# Fitting a small helical binder to a basic, loop-rich surface

How do you grip a surface where lysines and arginines crowd around a few aromatic rings? Their charged tips invite polar partners, their long stems offer nonpolar contact, and the loops carrying them expose backbone hydrogen-bonding groups. That is the problem posed by this site on a sugar fermentation stimulation protein homolog from Gammaproteobacteria.

Target: MFKPAVLLRRYKRFLADIRLADGREITVHCPNTGSMRNCVVAGSPCWYSDSESKTRKYPQTLELVTTPGGHLAGINTARANELVRQALVDGVITELTGYGSCLREQVYGCERSRIDFLLRDHAQDGRDCYVEVKSVTLMEAEGEGYFPDAVSERGSKHLRELMGAVAQGQRAVLLFCVQHTGIRRVSPADHIDATYGKTLREAQAAGVEVMAYGAVIDPERSLLVLRQPVPVVV

Our starting binder, 76 residues long: SAMRRLRERVKEIRERIDSMSGLELRKAKAKLNEAMYEFFEAWNNEYPEEDPPSPEEWEELFDEADELYEEIERRL

Backbone model:
Amino acid sequence: MFKPAVLLRRYKRFLADIRLADGREITVHCPNTGSMRNCVVAGSPCWYSDSESKTRKYPQTLELVTTPGGHLAGINTARANELVRQALVDGVITELTGYGSCLREQVYGCERSRIDFLLRDHAQDGRDCYVEVKSVTLMEAEGEGYFPDAVSERGSKHLRELMGAVAQGQRAVLLFCVQHTGIRRVSPADHIDATYGKTLREAQAAGVEVMAYGAVIDPERSLLVLRQPVPVVV
Amino acid sequence: SAMRRLRERVKEIRERIDSMSGLELRKAKAKLNEAMYEFFEAWNNEYPEEDPPSPEEWEELFDEADELYEEIERRL
Repeated sequence: MFKPAVLLRRYKRFLADIRLADGREITVHCPNTGSMRNCVVAGSPCWYSDSESKTRKYPQTLELVTTPGGHLAGINTARANELVRQALVDGVITELTGYGSCLREQVYGCERSRIDFLLRDHAQDGRDCYVEVKSVTLMEAEGEGYFPDAVSERGSKHLRELMGAVAQGQRAVLLFCVQHTGIRRVSPADHIDATYGKTLREAQAAGVEVMAYGAVIDPERSLLVLRQPVPVVV
Repeated sequence: SAMRRLRERVKEIRERIDSMSGLELRKAKAKLNEAMYEFFEAWNNEYPEEDPPSPEEWEELFDEADELYEEIERRL
């Protein structure tokens, strides 16, 4: 359940101060490992959730913000895998339907990476499908989403592991989870991490499938779900 | 532990920061951020570090890391 507030500031990277409807100012967890570039507007509407954990030091979590262009963005990068899981179950990601099972966080590859989803038992495709999820929240020009928003050696490692899966005769997918209502296409952020962009193009040429799905966000209904494909320009 | 990993990252960066290229600084910033997040999450979730820091140790290390993060940004 998303509760409304006013965003005051983000500080020390993982904290945000917000003002509640009753006027109280509280500090909440900001669960975003990226820069949140162009996502923080002091005085703008935001939404938080209460943690299920009774023992957290910061029991409230910042979830949604209003960007400078008036778009909504989900900033909690930990939600990306759950959004994708639900979208897979609901058949929203049409490229990835038809599998009989979906396993999470399986270890694979020479570097023992943990794949976000392993799809198996497709009636018409004998390959297992390895799915890596990356959250996209960076929009630098209207409609233009980018990944990553900081240098990502881990992201490049994951791309190499996906290429390894393809080399072993399996299906491999990089899926961008786009939690930003203004993003209409996704590109690698060559200006931020040229190595990632190069590696992504190599992976695609080797047979790794690259796709993106965008969220519908309606804070009043506590709605955050993936709904429709977003073009990826590699 | 998350505390040890963050301390090691901070020390490594401080020893080399004056000689780092812009690319090296961007990589260092990303690695520092990752270690800071792991350290924050361990503290925020109360668990499961075998030898958790005191509140004072936690704040001192986190503030040190945050200052270093900002130093890297100023150099970029």

Every structure and binding effect here is computed, not measured. Each candidate carries mutations made on the running best and is compared with it.

## N to K at position 44, D to S at position 66

This variant's affinity is estimated to be lower than that of the starting design. N44, on the binder's second helix, hydrogen-bonds to the backbone of target K57 and Y58 and rests against Y58. Lysine engages target R56 instead, and the binder shifts. S66 still touches target K12, so I suspect position 44, though the two mutations are not separated.

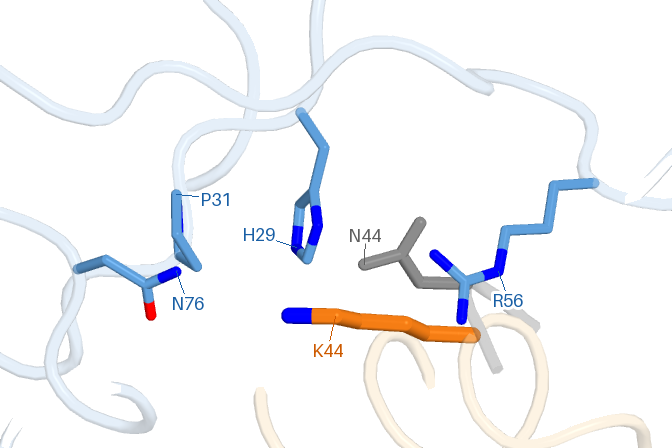
N to K at position 44 near target H29 and R56, with the old binder overlaid on the new pose; the old side chain is gray, the new one orange and target residues blue. The close-ups each come from a single predicted structure, whose polar contacts are dashed; the text follows the consensus of the predictions, so the two can differ.

## W to R at position 43, N to S at position 44

These mutations weaken predicted binding. W43 lies against target K57, whereas arginine brings a positive charge near target R56. Serine trades the hydrogen bonds of N44 for a contact with target T55, and the binder again moves. Repulsion and lost anchoring may both contribute.

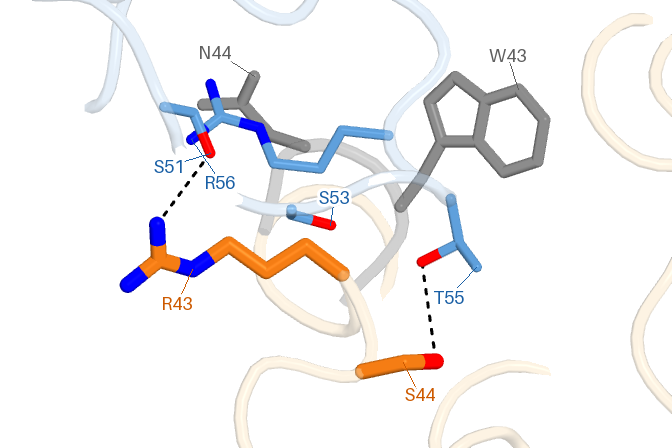
W to R at position 43 and N to S at position 44 near target T55 and R56, with the old binder overlaid.

## N to Q at position 45, E to N at position 46

When this pair is modeled, the complex is about as stable as before. Q45 only grazes target R56, to which N45 hydrogen-bonds. In the following binder loop, N46 replaces a salt bridge to target K57 with hydrogen bonds to K57 and the T55 backbone. The exchanges may roughly cancel, and we keep the starting design.

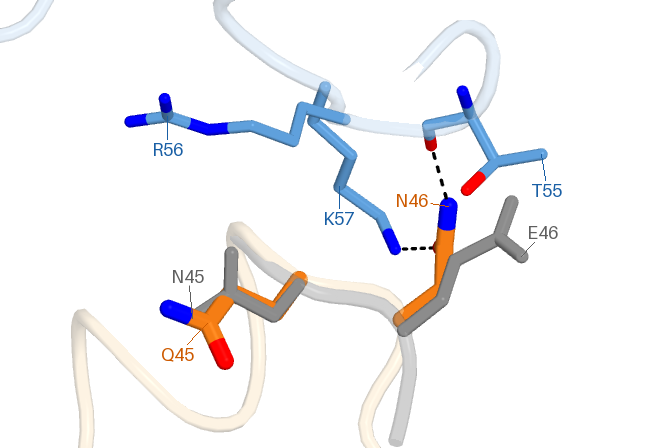
N to Q at position 45 and E to N at position 46 beside target T55, R56 and K57.

## F to M at position 62, D to Q at position 63

The sequence containing these third-helix mutations is predicted to bind more tightly. Locally it gives up contacts: M62 keeps target K12 but loses F14, and Q63 forfeits a salt bridge to K12. Elsewhere some contacts fade, while binder M36 reaches target F14 and binder W43 gains a backbone hydrogen bond to target K57. Perhaps the helices settle better. This becomes the running best.

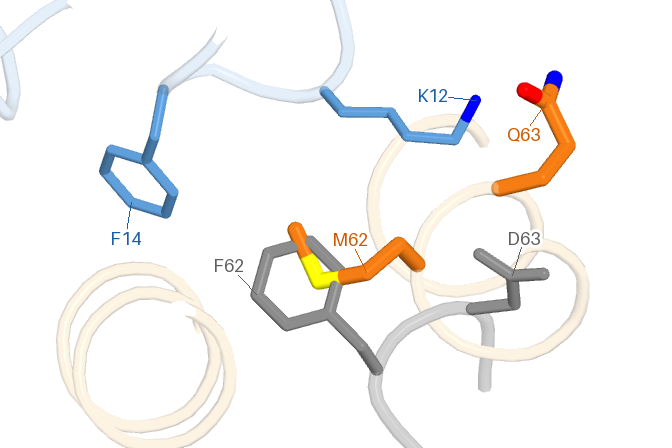
F to M at position 62 and D to Q at position 63 beside target K12 and F14.

## R to E at position 26, A to Q at position 30

Bearing these substitutions, the binder is expected to bind with about unchanged strength. E26 touches target V151 in place of arginine's hold on I192, while Q30 moves from V151 to hydrogen-bond with the target's E153 backbone. This edge seems adaptable, but neither mutation is kept.

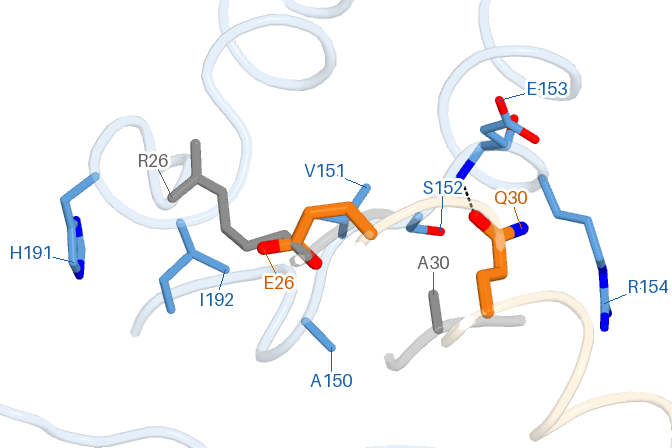
R to E at position 26 and A to Q at position 30 near target V151, E153 and I192.

## M to Y at position 36, F to L at position 40

This candidate's affinity is estimated to be far lower, and it has no reliable placement on the target. M36 lies against target R13 and F14, and F40 nestles among target F14, L15, H29 and Y58. Leucine may underfill that patch, or tyrosine may crowd its neighbors.

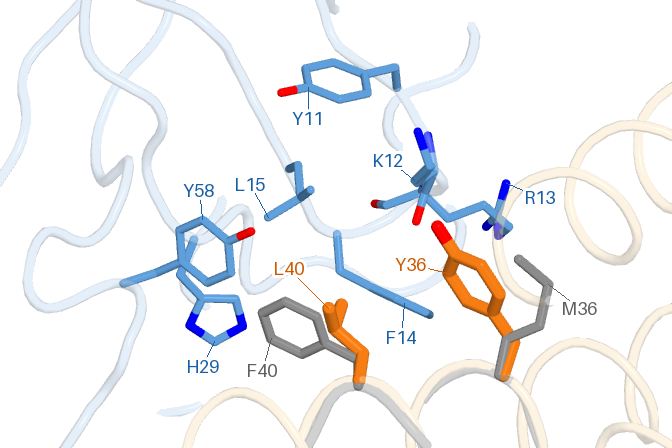
M to Y at position 36 and F to L at position 40, overlaid on the earlier pose near target R13, F14, L15, H29 and Y58.

## R to F at position 26, N to L at position 44

These mutations greatly weaken predicted binding, leaving the pose uncertain. R26 hydrogen-bonds to the target's I192 backbone, and N44 to that of K57 and Y58. Neither new side chain can form hydrogen bonds, which plausibly contributes.

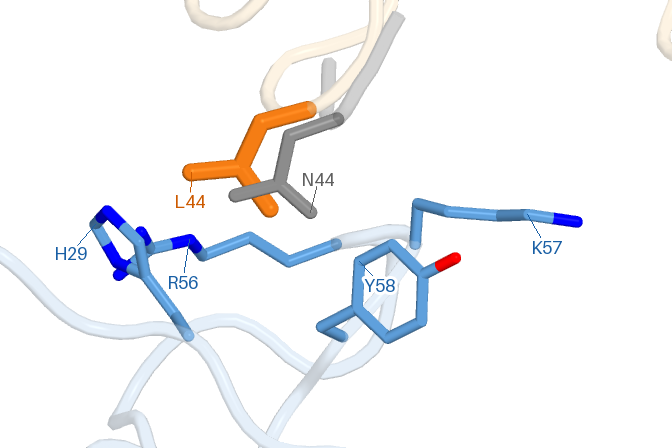
N to L at position 44 beside target R56, K57 and Y58.

## M to F at position 36, N to E at position 44

When we model these, the complex is strongly destabilized and no convincing arrangement emerges. Glutamate might seem suited to a basic loop, but it is longer than asparagine and cannot donate hydrogen bonds. A rigid ring at 36 may also fit poorly against target R13 and F14.

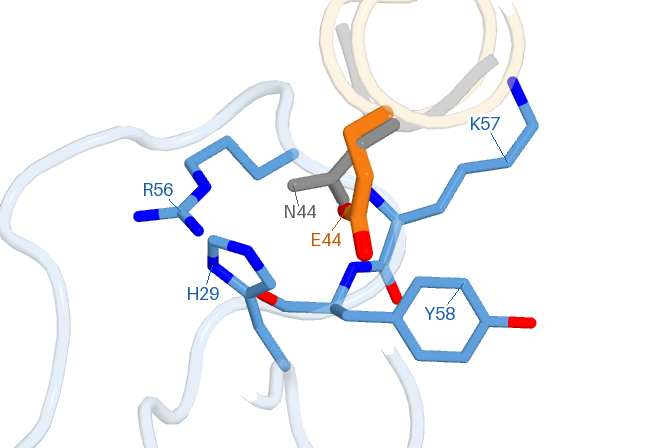
N to E at position 44, overlaid on the earlier pose near target R56, K57 and Y58.

## R to K at position 5, N to T at position 44

This sequence is predicted to bind more loosely. Position 5, on the first helix, has no lasting target contact with either residue, so our attention falls on 44. Threonine keeps the main-chain bond to target K57 and the contact with Y58, but loses asparagine's additional hydrogen bonds to their backbone. Those probably matter.

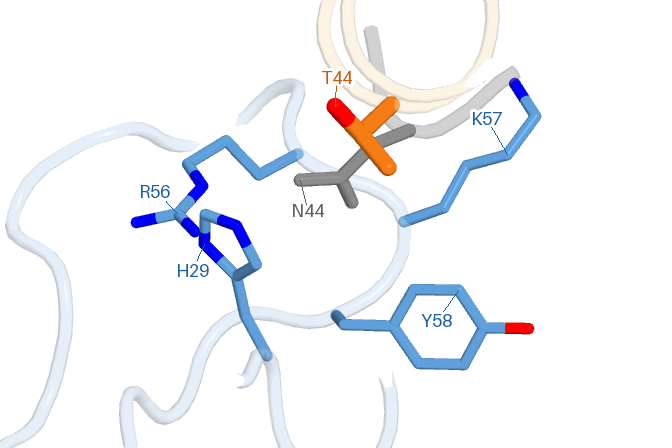
N to T at position 44 beside target K57 and Y58.

## R to T at position 26, M to E at position 36

With these substitutions, the binder is expected to bind less strongly. E36 forms a salt bridge with target R13 and still touches F14, while T26 exchanges target I192 for V151. Farther away, binder W43 loses its backbone bond to target K57. The new charge pair evidently does not offset the losses.

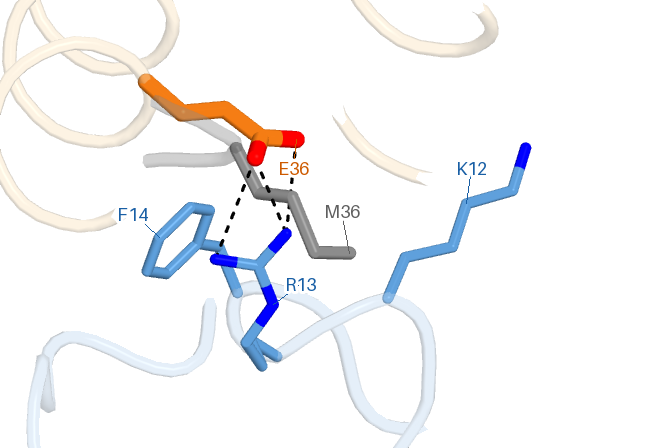
M to E at position 36 beside target R13 and F14.

## Y to S at position 37, W to E at position 43

Affinity is estimated to fall below that of the running best. Y37 covers target F14 and T33, but serine reaches only F14. E43 gains a salt bridge to target K57 and loses the backbone hydrogen bond. Removing two large rings likely sacrifices more than the charge returns.

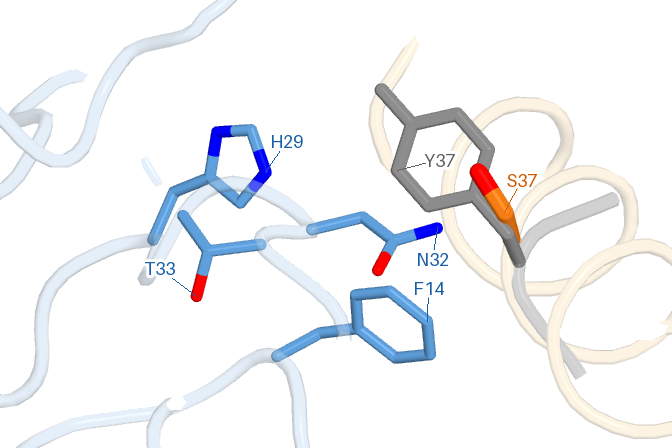
Y to S at position 37 beside target F14 and T33.

## Q to R at position 63, E to W at position 73

This pair weakens predicted binding. Tryptophan leans on target R37 but cannot preserve glutamate's salt bridge with it. R63, like glutamine, just brushes target K12. Both mutations make the third helix more positive, which may be unwelcome facing basic residues.

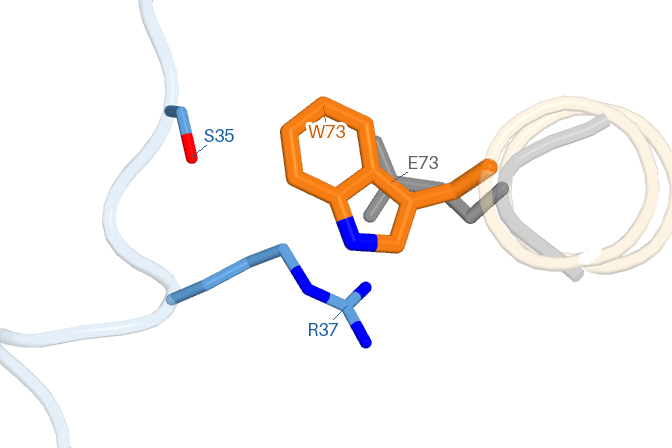
E to W at position 73 near target S35 and R37.

## N to M at position 33, N to T at position 44

The modeled complex is severely destabilized, with no dependable pose. Binder N33 hydrogen-bonds to target R13 and the backbone of target T33, a role methionine is poorly equipped for. Since T44 does less harm in its earlier pairing, M33 probably adds to the damage.

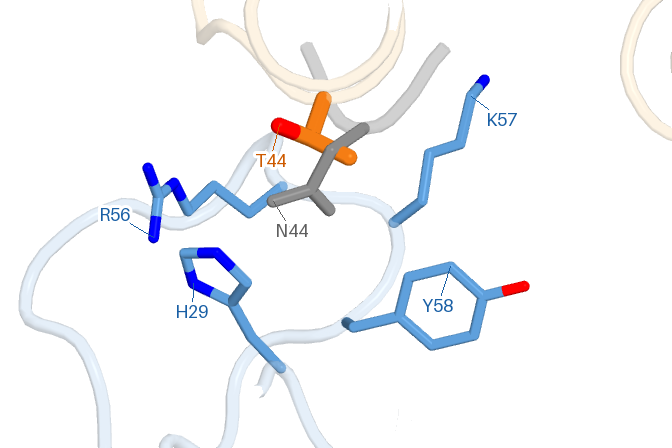
N to T at position 44 near target H29, K57 and Y58.

## N to S at position 44, M to K at position 62

This sequence is predicted to bind far more loosely, and its position is unresolved. Serine is probably too short to reproduce the hydrogen bonds of N44, and lysine puts a positive charge where methionine rests against target K12.

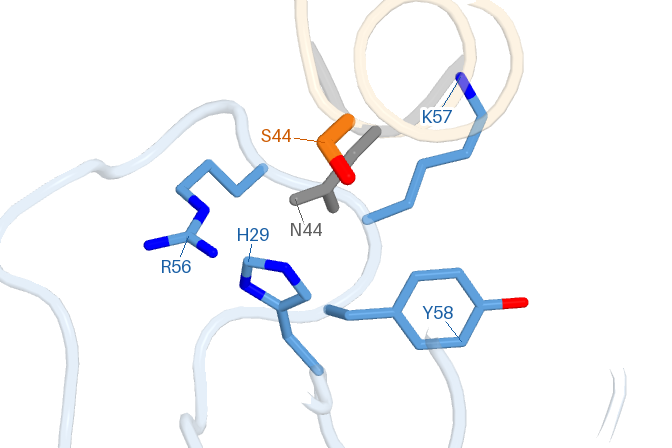
N to S at position 44, overlaid on the earlier pose near target K57 and Y58.

## N to L at position 33, N to D at position 44

Carrying these, the binder is expected to bind less strongly. Aspartate, shaped like asparagine, keeps hydrogen bonds to the target's K57 and Y58 backbone and adds a salt bridge to R56, though it no longer packs against Y58. L33 touches target F14 and T33 but surrenders both its hydrogen bonds. Either mutation could be responsible.

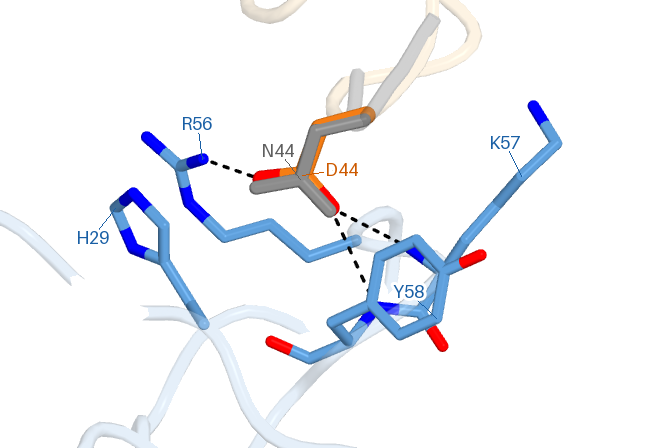
N to D at position 44 beside target R56, K57 and Y58.

## Y to H at position 37, E to D at position 59

This variant's affinity is estimated to be higher. Histidine keeps a ring against target F14 and T33, and the shorter acid at 59, on the third helix, keeps the salt bridge to target K12. With the same partners retained, the contacts do not explain the gain. This is our new running best.

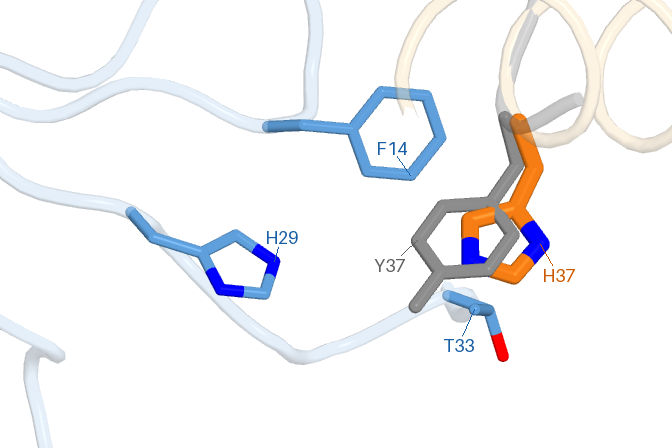
Y to H at position 37 beside target F14, H29 and T33.

## N to Y at position 45, E to G at position 46

These mutations strengthen predicted binding. Y45 lies against target R56, replacing a hydrogen bond, and aromatic rings often pair well with arginine. G46 gives up only a faint contact with target T55 and may let the binder's loop turn more easily. We keep both, without knowing which helps.

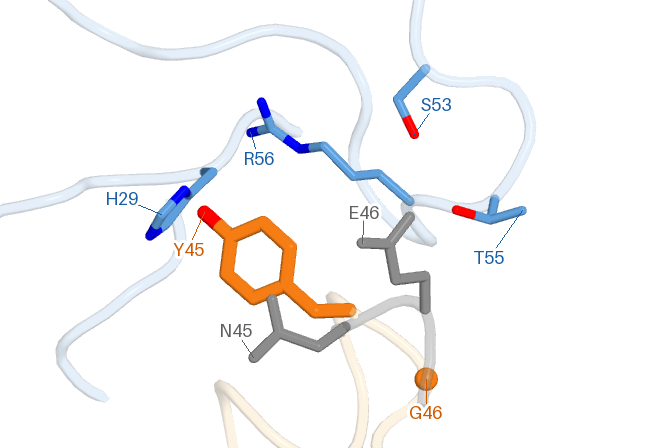
N to Y at position 45 and E to G at position 46 near target T55 and R56.

## What this target wants

The best design overall adds H37, Y45, G46, D59, M62 and Q63 to the start, and its predicted binding is far better, with a confidently modeled interface.

Final binder: SAMRRLRERVKEIRERIDSMSGLELRKAKAKLNEAMHEFFEAWNYGYPEEDPPSPEEWDELMQEADELYEEIERRL

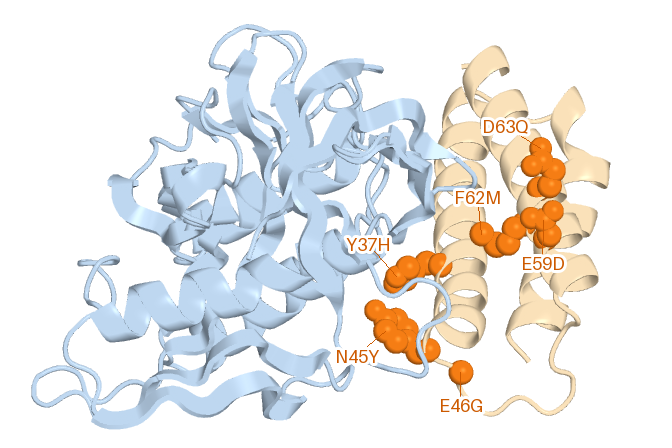
The final complex, with the target pale blue, the binder pale orange and side chains that differ from the start as orange spheres.

The predictions favor a second helix with two polar anchors: N33 against target R13 and T33, and N44 against the target's K57 and Y58 backbone. Every candidate replacing either does worse, although each also carries another mutation. Between them, the favored side chains are flexible M36 on target R13, a ring at 37 over target F14 and T33, and F40 in the patch around target L15 and Y58. Binder W43 and Y45 lay rings along target K57 and R56.

On the third helix, the predictions favor D59, M62, Q63 and D66 around target K12, with Y69 on target R13. Binder positions 26, 30 and 46 look more adaptable. They argue against adding positive charge opposite the basic loops, putting aromatics at 36, or giving up packing and backbone hydrogen bonds simply to gain a salt bridge.